The target was a CTCK domain-containing protein from Pocillopora.

Target sequence: MKTPVQHIAIFSQKPGPSSGNCLLNKGKFDYIKTKENCTSRIKYQHNTCRGTCESTSTSTYGETGLDSFCACCQPSVGKLWTATLDCPNNEVRSTNFFEIRACRCRQFKCVSEQDKSGMEEINEKGQVVDINQQSVGRRRRR

Starting binder: PIPEIVKFIKDYGKRNVPKNEVHFVDFTFIDPDGTKIYANSMIVKDKKGEITFRAKLYGDKPILQ

Backbone model:
């Protein structure tokens, strides 16, 4: 851990099989139907992750008073499909469909305990995006 | 540290994610003064082998440089 890499040191949890009480729940094998009344040409497997995960909170001194991590049963691995949709007015569109293939308890900072100040979402180009929205105003310098 | 974080996640995806798969991976990055930046990442490799990702970053800030 000498100076050349002290800007960034990395720990990661490697994606792997589900652990604990978080399991893959296989759902229906069915067409995709969108709000725009588009329907896929073939059926896809609609899975969910279901289960419980341990979260922790620990009393501490100082300004925060609490050291917490939340955990949710969430997808860890999925398959990406490109689905062809038939839409009204004989339009044809395509969409991505993510088939969940594995689940695990993922740990993250509790949002309800701490506001989202300082939370940012980035993409592979280093651009900051709004939560659930693409940022088109990339001219703001940070 | 955004450029370093982006490079790390992209390299991770190239090495560890098969084509047509989505992996959700959580990383912890640490600055020299001990400040932690957590990244909840969704990493996608398409059928052509190209990596895209979204990562929610949070921690003690800042994200300058």
């Amino acid at each position: 851990m000498k100076t050349p890499v002290q800007h960034i040191a990395i720990f990661s949890q490697k994606p792997g099989p589900s652990s604990g009480n978080c399991l893959l729940n296989k759902g229906k094998f069915d067409y995709i139907k969108t709000k725009e009344n588009c329907t896929s040409r073939i059926k896809y497997q609609h899975n969910t992750c279901r289960g419980t995960c341990e979260s922790t909170s620990t009393s501490t001194y100082g300004e925060t008073g609490l050291d917490s991590f939340c955990a949710c049963c969430q997808p860890s691995v999925g398959k990406l499909w490109t689905a062809t949709l038939d839409c009204p007015n004989n339009e044809v569109r395509s969409t991505n469909f993510f088939e969940i293939r594995a689940c695990r308890c993922r740990q993250f900072k509790c949002v309800s305990e701490q506001d989202k100040s300082g939370m940012e979402e980035i993409n592979e180009k280093g651009q900051v995006v709004d939560i659930n929205q693409q940022s088109v105003g990339r001219r703001r310098r940070r | 540290p955004i450029p370093e974080i982006v490079k790390f996640i992209k390299d991770y995806g190239k090495r560890n994610v098969p084509k047509n798969e989505v992996h959700f991976v959580d990383f912890t990055f640490i600055d020299p003064d001990g400040t932690k930046i957590y990244a909840n990442s969704m990493i996608v490799k398409d059928k052509k082998g190209e990596i895209t990702f979204r990562a929610k970053l949070y921690g003690d800030k800042p994200i300058l440089q």

Every structure and every effect on binding described here was predicted by computer, and none was measured.

The first variant combined the binder swaps E21R and P32K. E21, on the first strand, lay loosely along target residues V77 to L80, and P32, in a loop, rested against the target's Q6 and H7. Predicted binding was weaker, so the starting binder remained the working design. R21 met target K79 but brought its positive charge near both K79 and R101, while K32 only grazed H7. Charge repulsion, the lost proline contacts or both may have been responsible.

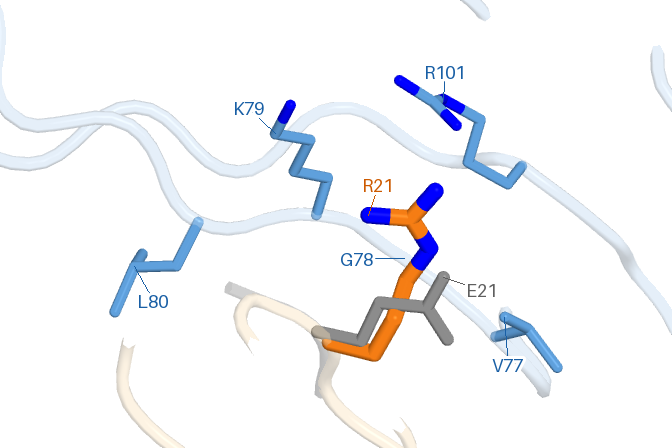
E21R is shown with target V77 to L80 and R101, with the old side chain in gray, the new one in orange and target residues in blue. Each close-up shows one of several predicted models, with close polar atoms joined by dashes; the text goes by what most predictions agree on, which may be fewer bonds.

Next came F27M with F53P. F27, on the first strand, touched target S12. F53, on the third, lay against target I122, N123 and E124 and formed backbone hydrogen bonds with E124. The result was a large predicted loss, and the pair was dropped. The binder could no longer be placed reliably on the target. Proline lacks an amide hydrogen and fits poorly into strands, making F53P the likelier cause, though it was not tested alone.

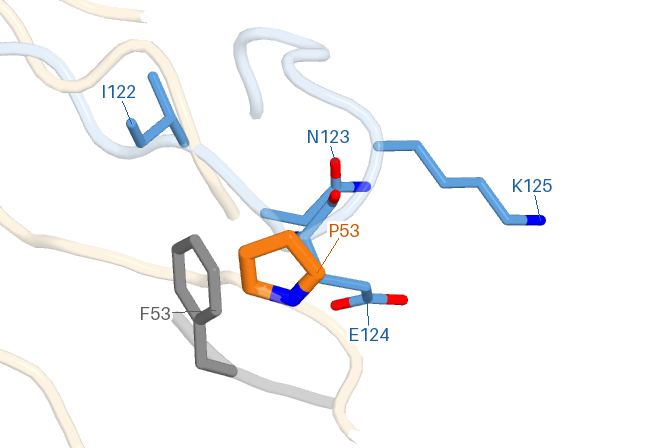
F53P is shown with target I122, N123, E124 and K125, with the variant laid onto the earlier design's pose.

F53M and L57F both altered the third strand, where F53 covered target I122 to E124, and L57 paired its backbone with target E120 and touched I122. The combination was computed to be unfavorable and was set aside. F57 kept the leucine's contacts, and M53 still paired with E124 but lost I122 and N123. This suggested that the ring at position 53 supplied packing that methionine could not replace.

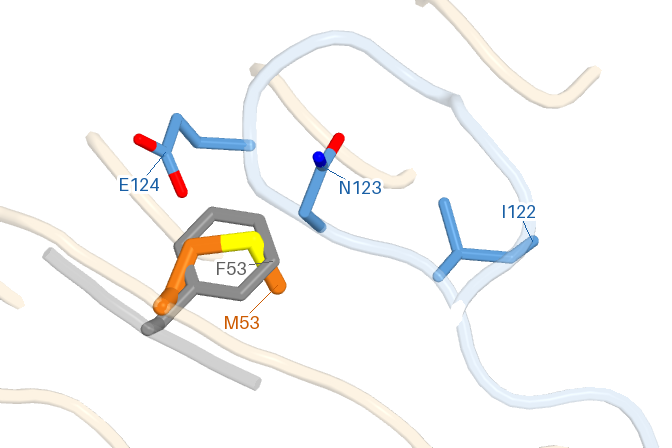
F53M is shown beside target I122, N123 and E124.

V22W changed a first-strand valine that paired its backbone with target G78 and touched F98. It gave a predicted gain and became the working design. The tryptophan kept the pairing, spread across target P75, G78, K79, L80, F98, E99 and I100, and added a hydrogen bond to the backbone of K79. Binder M42 also came against F98. The broad indole ring probably filled a largely nonpolar patch that valine had left mostly uncovered.

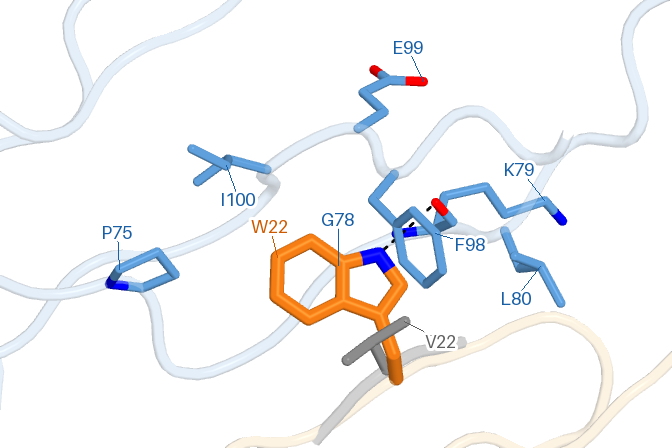
V22W is shown among target P75, G78, K79, L80, F98, E99 and I100.

T28V replaced a first-strand threonine that lay against target F11 and paired with its backbone. Predicted binding was about the same, and the swap was not kept. V28 gave up those contacts and only brushed target H7 and I8, while binder K10 and V44 gained contacts elsewhere. Either the F11 pairing mattered little or these gains offset its loss.

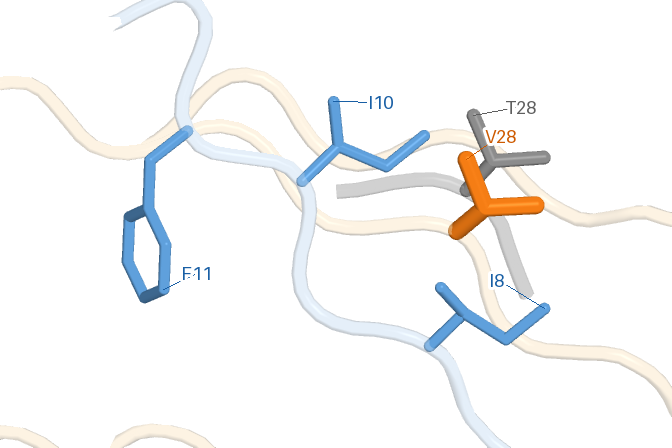
T28V is shown near target I8, I10 and F11.

E21N was paired with I30R, both on the first strand. E21 had only glancing contact with target V77 to L80, and I30 leaned on target A9. The computed effect was neutral, leaving the working design unchanged. N21 stayed loosely near target G78 to L80, and R30 skimmed I8 and I10 without holding A9. Neither original side chain appeared essential.

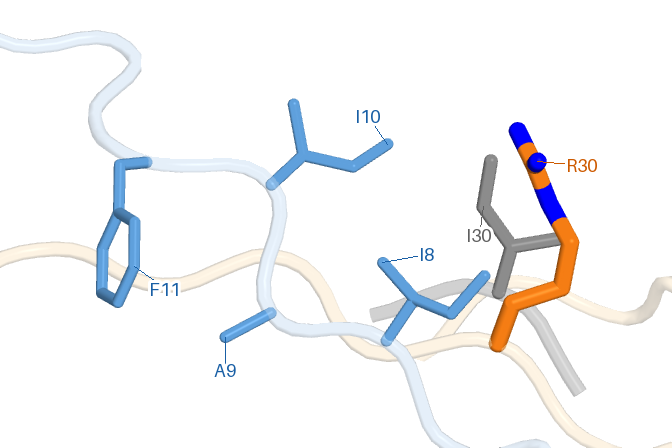
I30R is shown alongside target I8, A9, I10 and F11.

Another variant carried F8L and A55I. F8, in the helix, touched target I10, and A55, on the third strand, paired its backbone with target I122. These swaps were expected neither to help nor to hurt and were not adopted. Both contacts survived. Leucine apparently sufficed against I10, and the extra bulk at position 55 found no new partner.

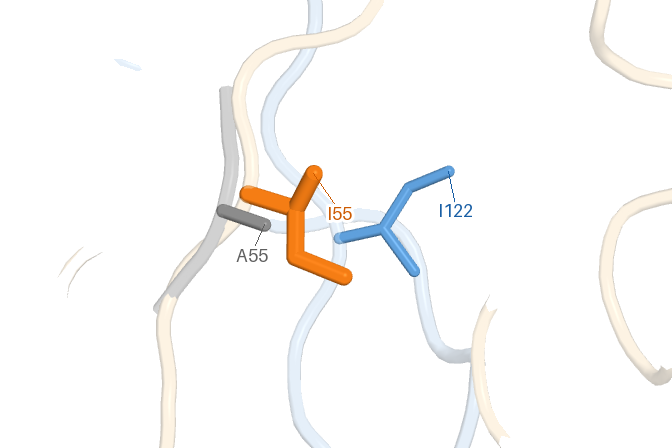
A55I is shown next to target I122.

W22L put leucine in place of the tryptophan that spanned target P75, G78 to L80 and F98 to I100. Predicted binding was far weaker, and W22 stayed. L22 held only the G78 pairing and the F98 contact, much as valine had, and binder M42 lost F98. Being nonpolar was evidently not enough here; the indole's breadth, and perhaps its hydrogen bond, seemed to matter.

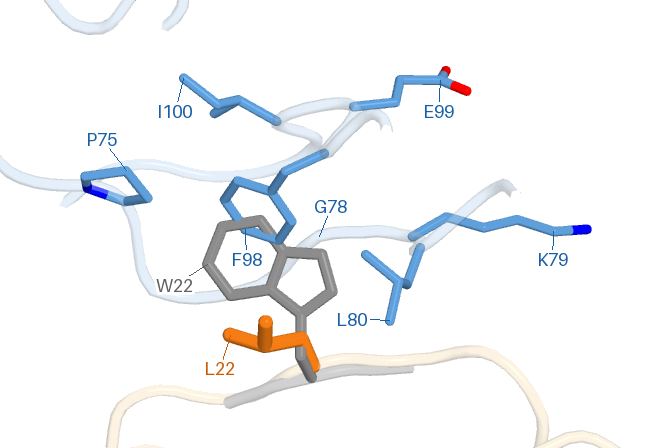
W22L is shown among target P75, G78, K79, L80, F98, E99 and I100.

I30W returned to the isoleucine that rested on target A9. This swap was expected to hurt and was discarded. W30 lay against target I10 instead. Since arginine had also left A9 in a neutral variant, losing that contact was an unconvincing explanation. The rigid, bulky ring may have fitted poorly, but the contacts did not establish this.

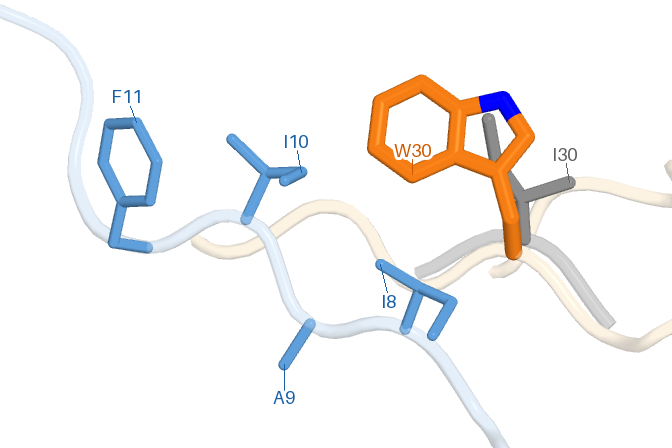
I30W is shown alongside target I8, A9, I10 and F11.

E21D and K56M were tried together. E21 sat loosely by target V77 to L80, and K56, on the third strand, touched target E121. There was no appreciable predicted change, so neither was carried forward. D21 formed a salt bridge with target K79, and M56 reached target M119 and I131 as well as E121, while binder N20 lost its K79 contact. An exposed salt bridge often adds little because water competes for both charges, which may have applied here.

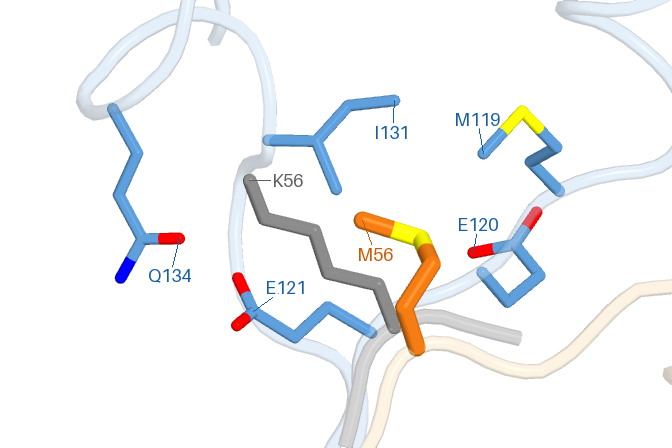
K56M is shown with target M119, E120, E121, I131 and Q134.

K56R came with L64S. K56 lay against target E121, and L64, in the terminal loop, against target E120. Predicted binding held level, and the working design stood. R56 shifted to target M119 and I131, and S64 made no lasting contact. Position 56 seemed to tolerate several long side chains, and the L64 contact looked dispensable in this combination.

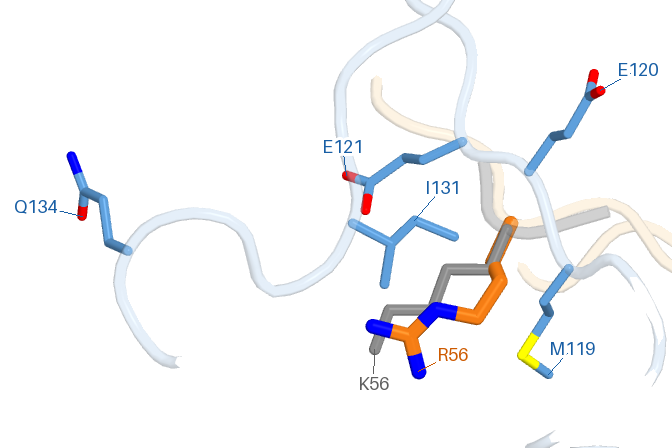
K56R is shown with target M119, E120, E121, I131 and Q134.

V6A and D60L changed a helix valine that had touched target E124 and a loop aspartate that hovered near target K116 and S117. The pair was computed to be favorable and joined W22 in the working design. A6 only grazed target I122, N123 and G126, whereas L60 settled against G118 and E120. The backbones of binder G59 and L60 both bonded with target G118, and binder D26 gained a salt bridge to R104. Leucine plausibly extended the pairing beyond the third strand and removed a negative charge near E120, although the two swaps shared the result.

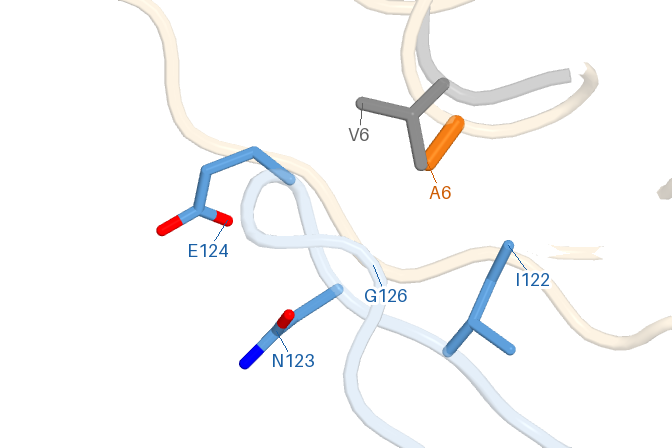
V6A is shown near target I122, N123, E124 and G126.

K56Y and L60Y placed tyrosines where K56 touched target E121 and L60 engaged target G118 and E120. A predicted loss followed, and both were rejected. Y56 retained E121 and added target M119, but Y60 moved to target K109, giving up the leucine's packing and backbone bond. That shift was the more evident explanation, though Y56 could have contributed.

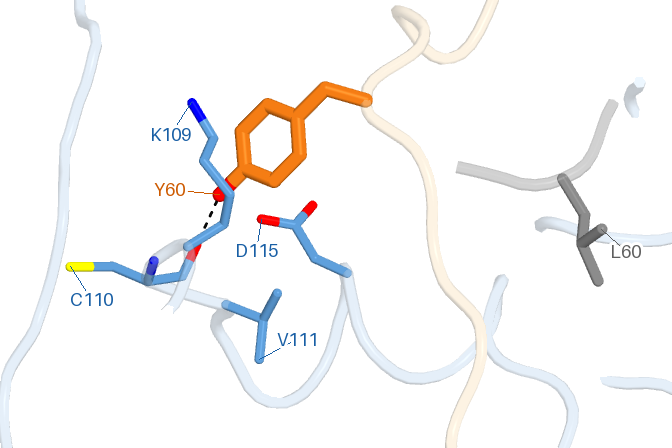
L60Y is shown with target K109, C110, V111 and D115, with the old binder laid onto the new pose.

I2L was combined with I51R. I2, in the helix, sat against target I122 and G126, while I51, on the third strand, scarcely reached target E124. The variant was expected to hurt greatly and was abandoned. L2 kept only I122, and R51 formed no salt bridge with E124. Binder F53 lost target I122, and binder F24 lost its backbone bond to R104. These changes hardly explained so large a drop; disturbed packing within the binder was one possibility.

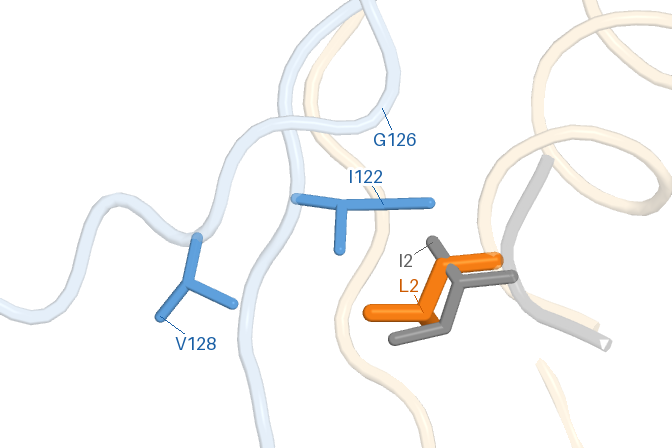
I2L is shown beside target I122, G126 and V128.

D26L and F27Y altered neighbors on the first strand. D26 formed salt bridges with target R104 and R106, and F27 lightly touched target F11 and S12. Binding was predicted to weaken, so the working design was retained. Y27 gained firmer contact with F11, but L26 merely rested against R106, and binder F24 traded its backbone bond with R104 for one with R106. Removing the negative charge beside the arginines was the probable cost.

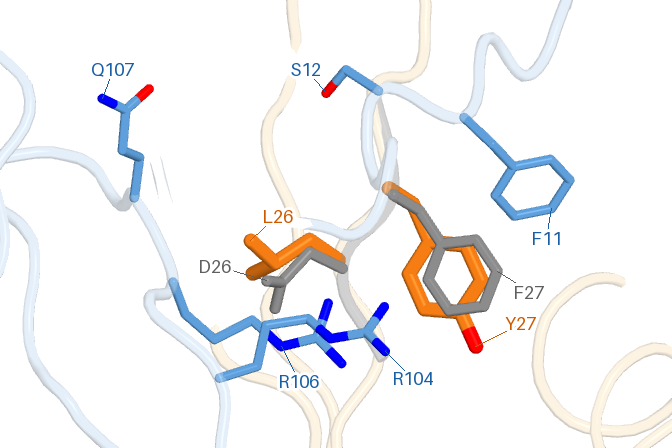
D26L and F27Y are shown with target F11, S12, R104, R106 and Q107.

T28V was revisited alongside L60D. T28 by then only skirted target A9 to F11, while L60 held target G118 and E120. The pair was computed to be unfavorable and was not kept. V28 touched target I10, but D60 had no stable partner, and both the G59 backbone bond to target G118 and the D26 salt bridge to R104 disappeared. Because T28V alone had been neutral earlier, this pointed to L60 as the main source of the predicted gain it had shared with A6.

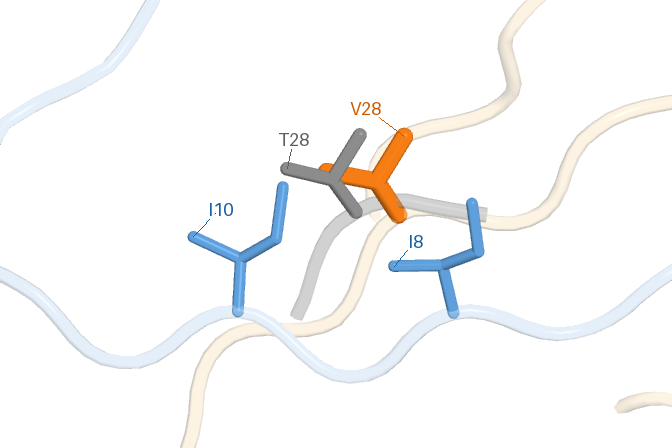
T28V is shown near target I8 and I10.

The best design overall carried V6A, V22W and D60L. Its interface was modelled with confidence, and its predicted binding was far stronger than that of the starting binder.

Final binder: PIPEIAKFIKDYGKRNVPKNEWHFVDFTFIDPDGTKIYANSMIVKDKKGEITFRAKLYGLKPILQ

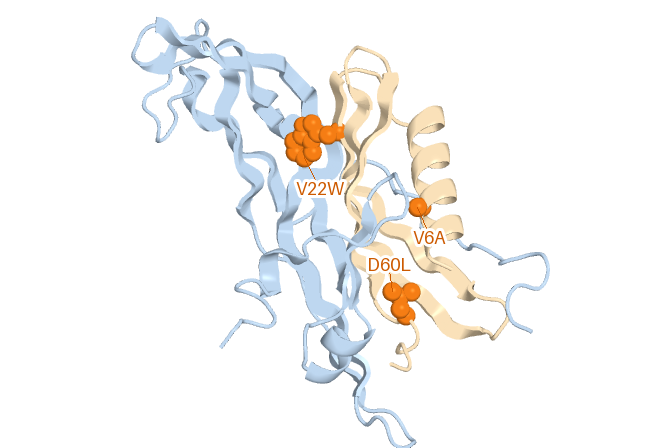
The whole final complex is shown with the target in pale blue, the binder in pale orange and the side chains that differ from the start as orange spheres.

The predictions favored a binder that paired its backbone with two stretches of the target, S76 to L80 through the first strand and G118 to E124 through the third strand and following loop. The clearest side-chain preference was tryptophan at binder position 22, covering the patch around target P75, L80, F98 and I100. Variants with paired swaps also supported leucine at 60 against target G118 and E120, aspartate at 26 facing R104 and R106, and phenylalanine at 53 over I122 to E124. Isoleucine was the safer choice at 2 and 51, although their roles were not separated. Binder positions 8, 28, 55, 56 and 64 appeared more tolerant.

The predictions argued against smaller aliphatic residues at binder position 22, tryptophan at 30 and, less directly, proline or methionine at 53, aspartate or tyrosine at 60, and a positive charge at 21 beside target K79 and R101.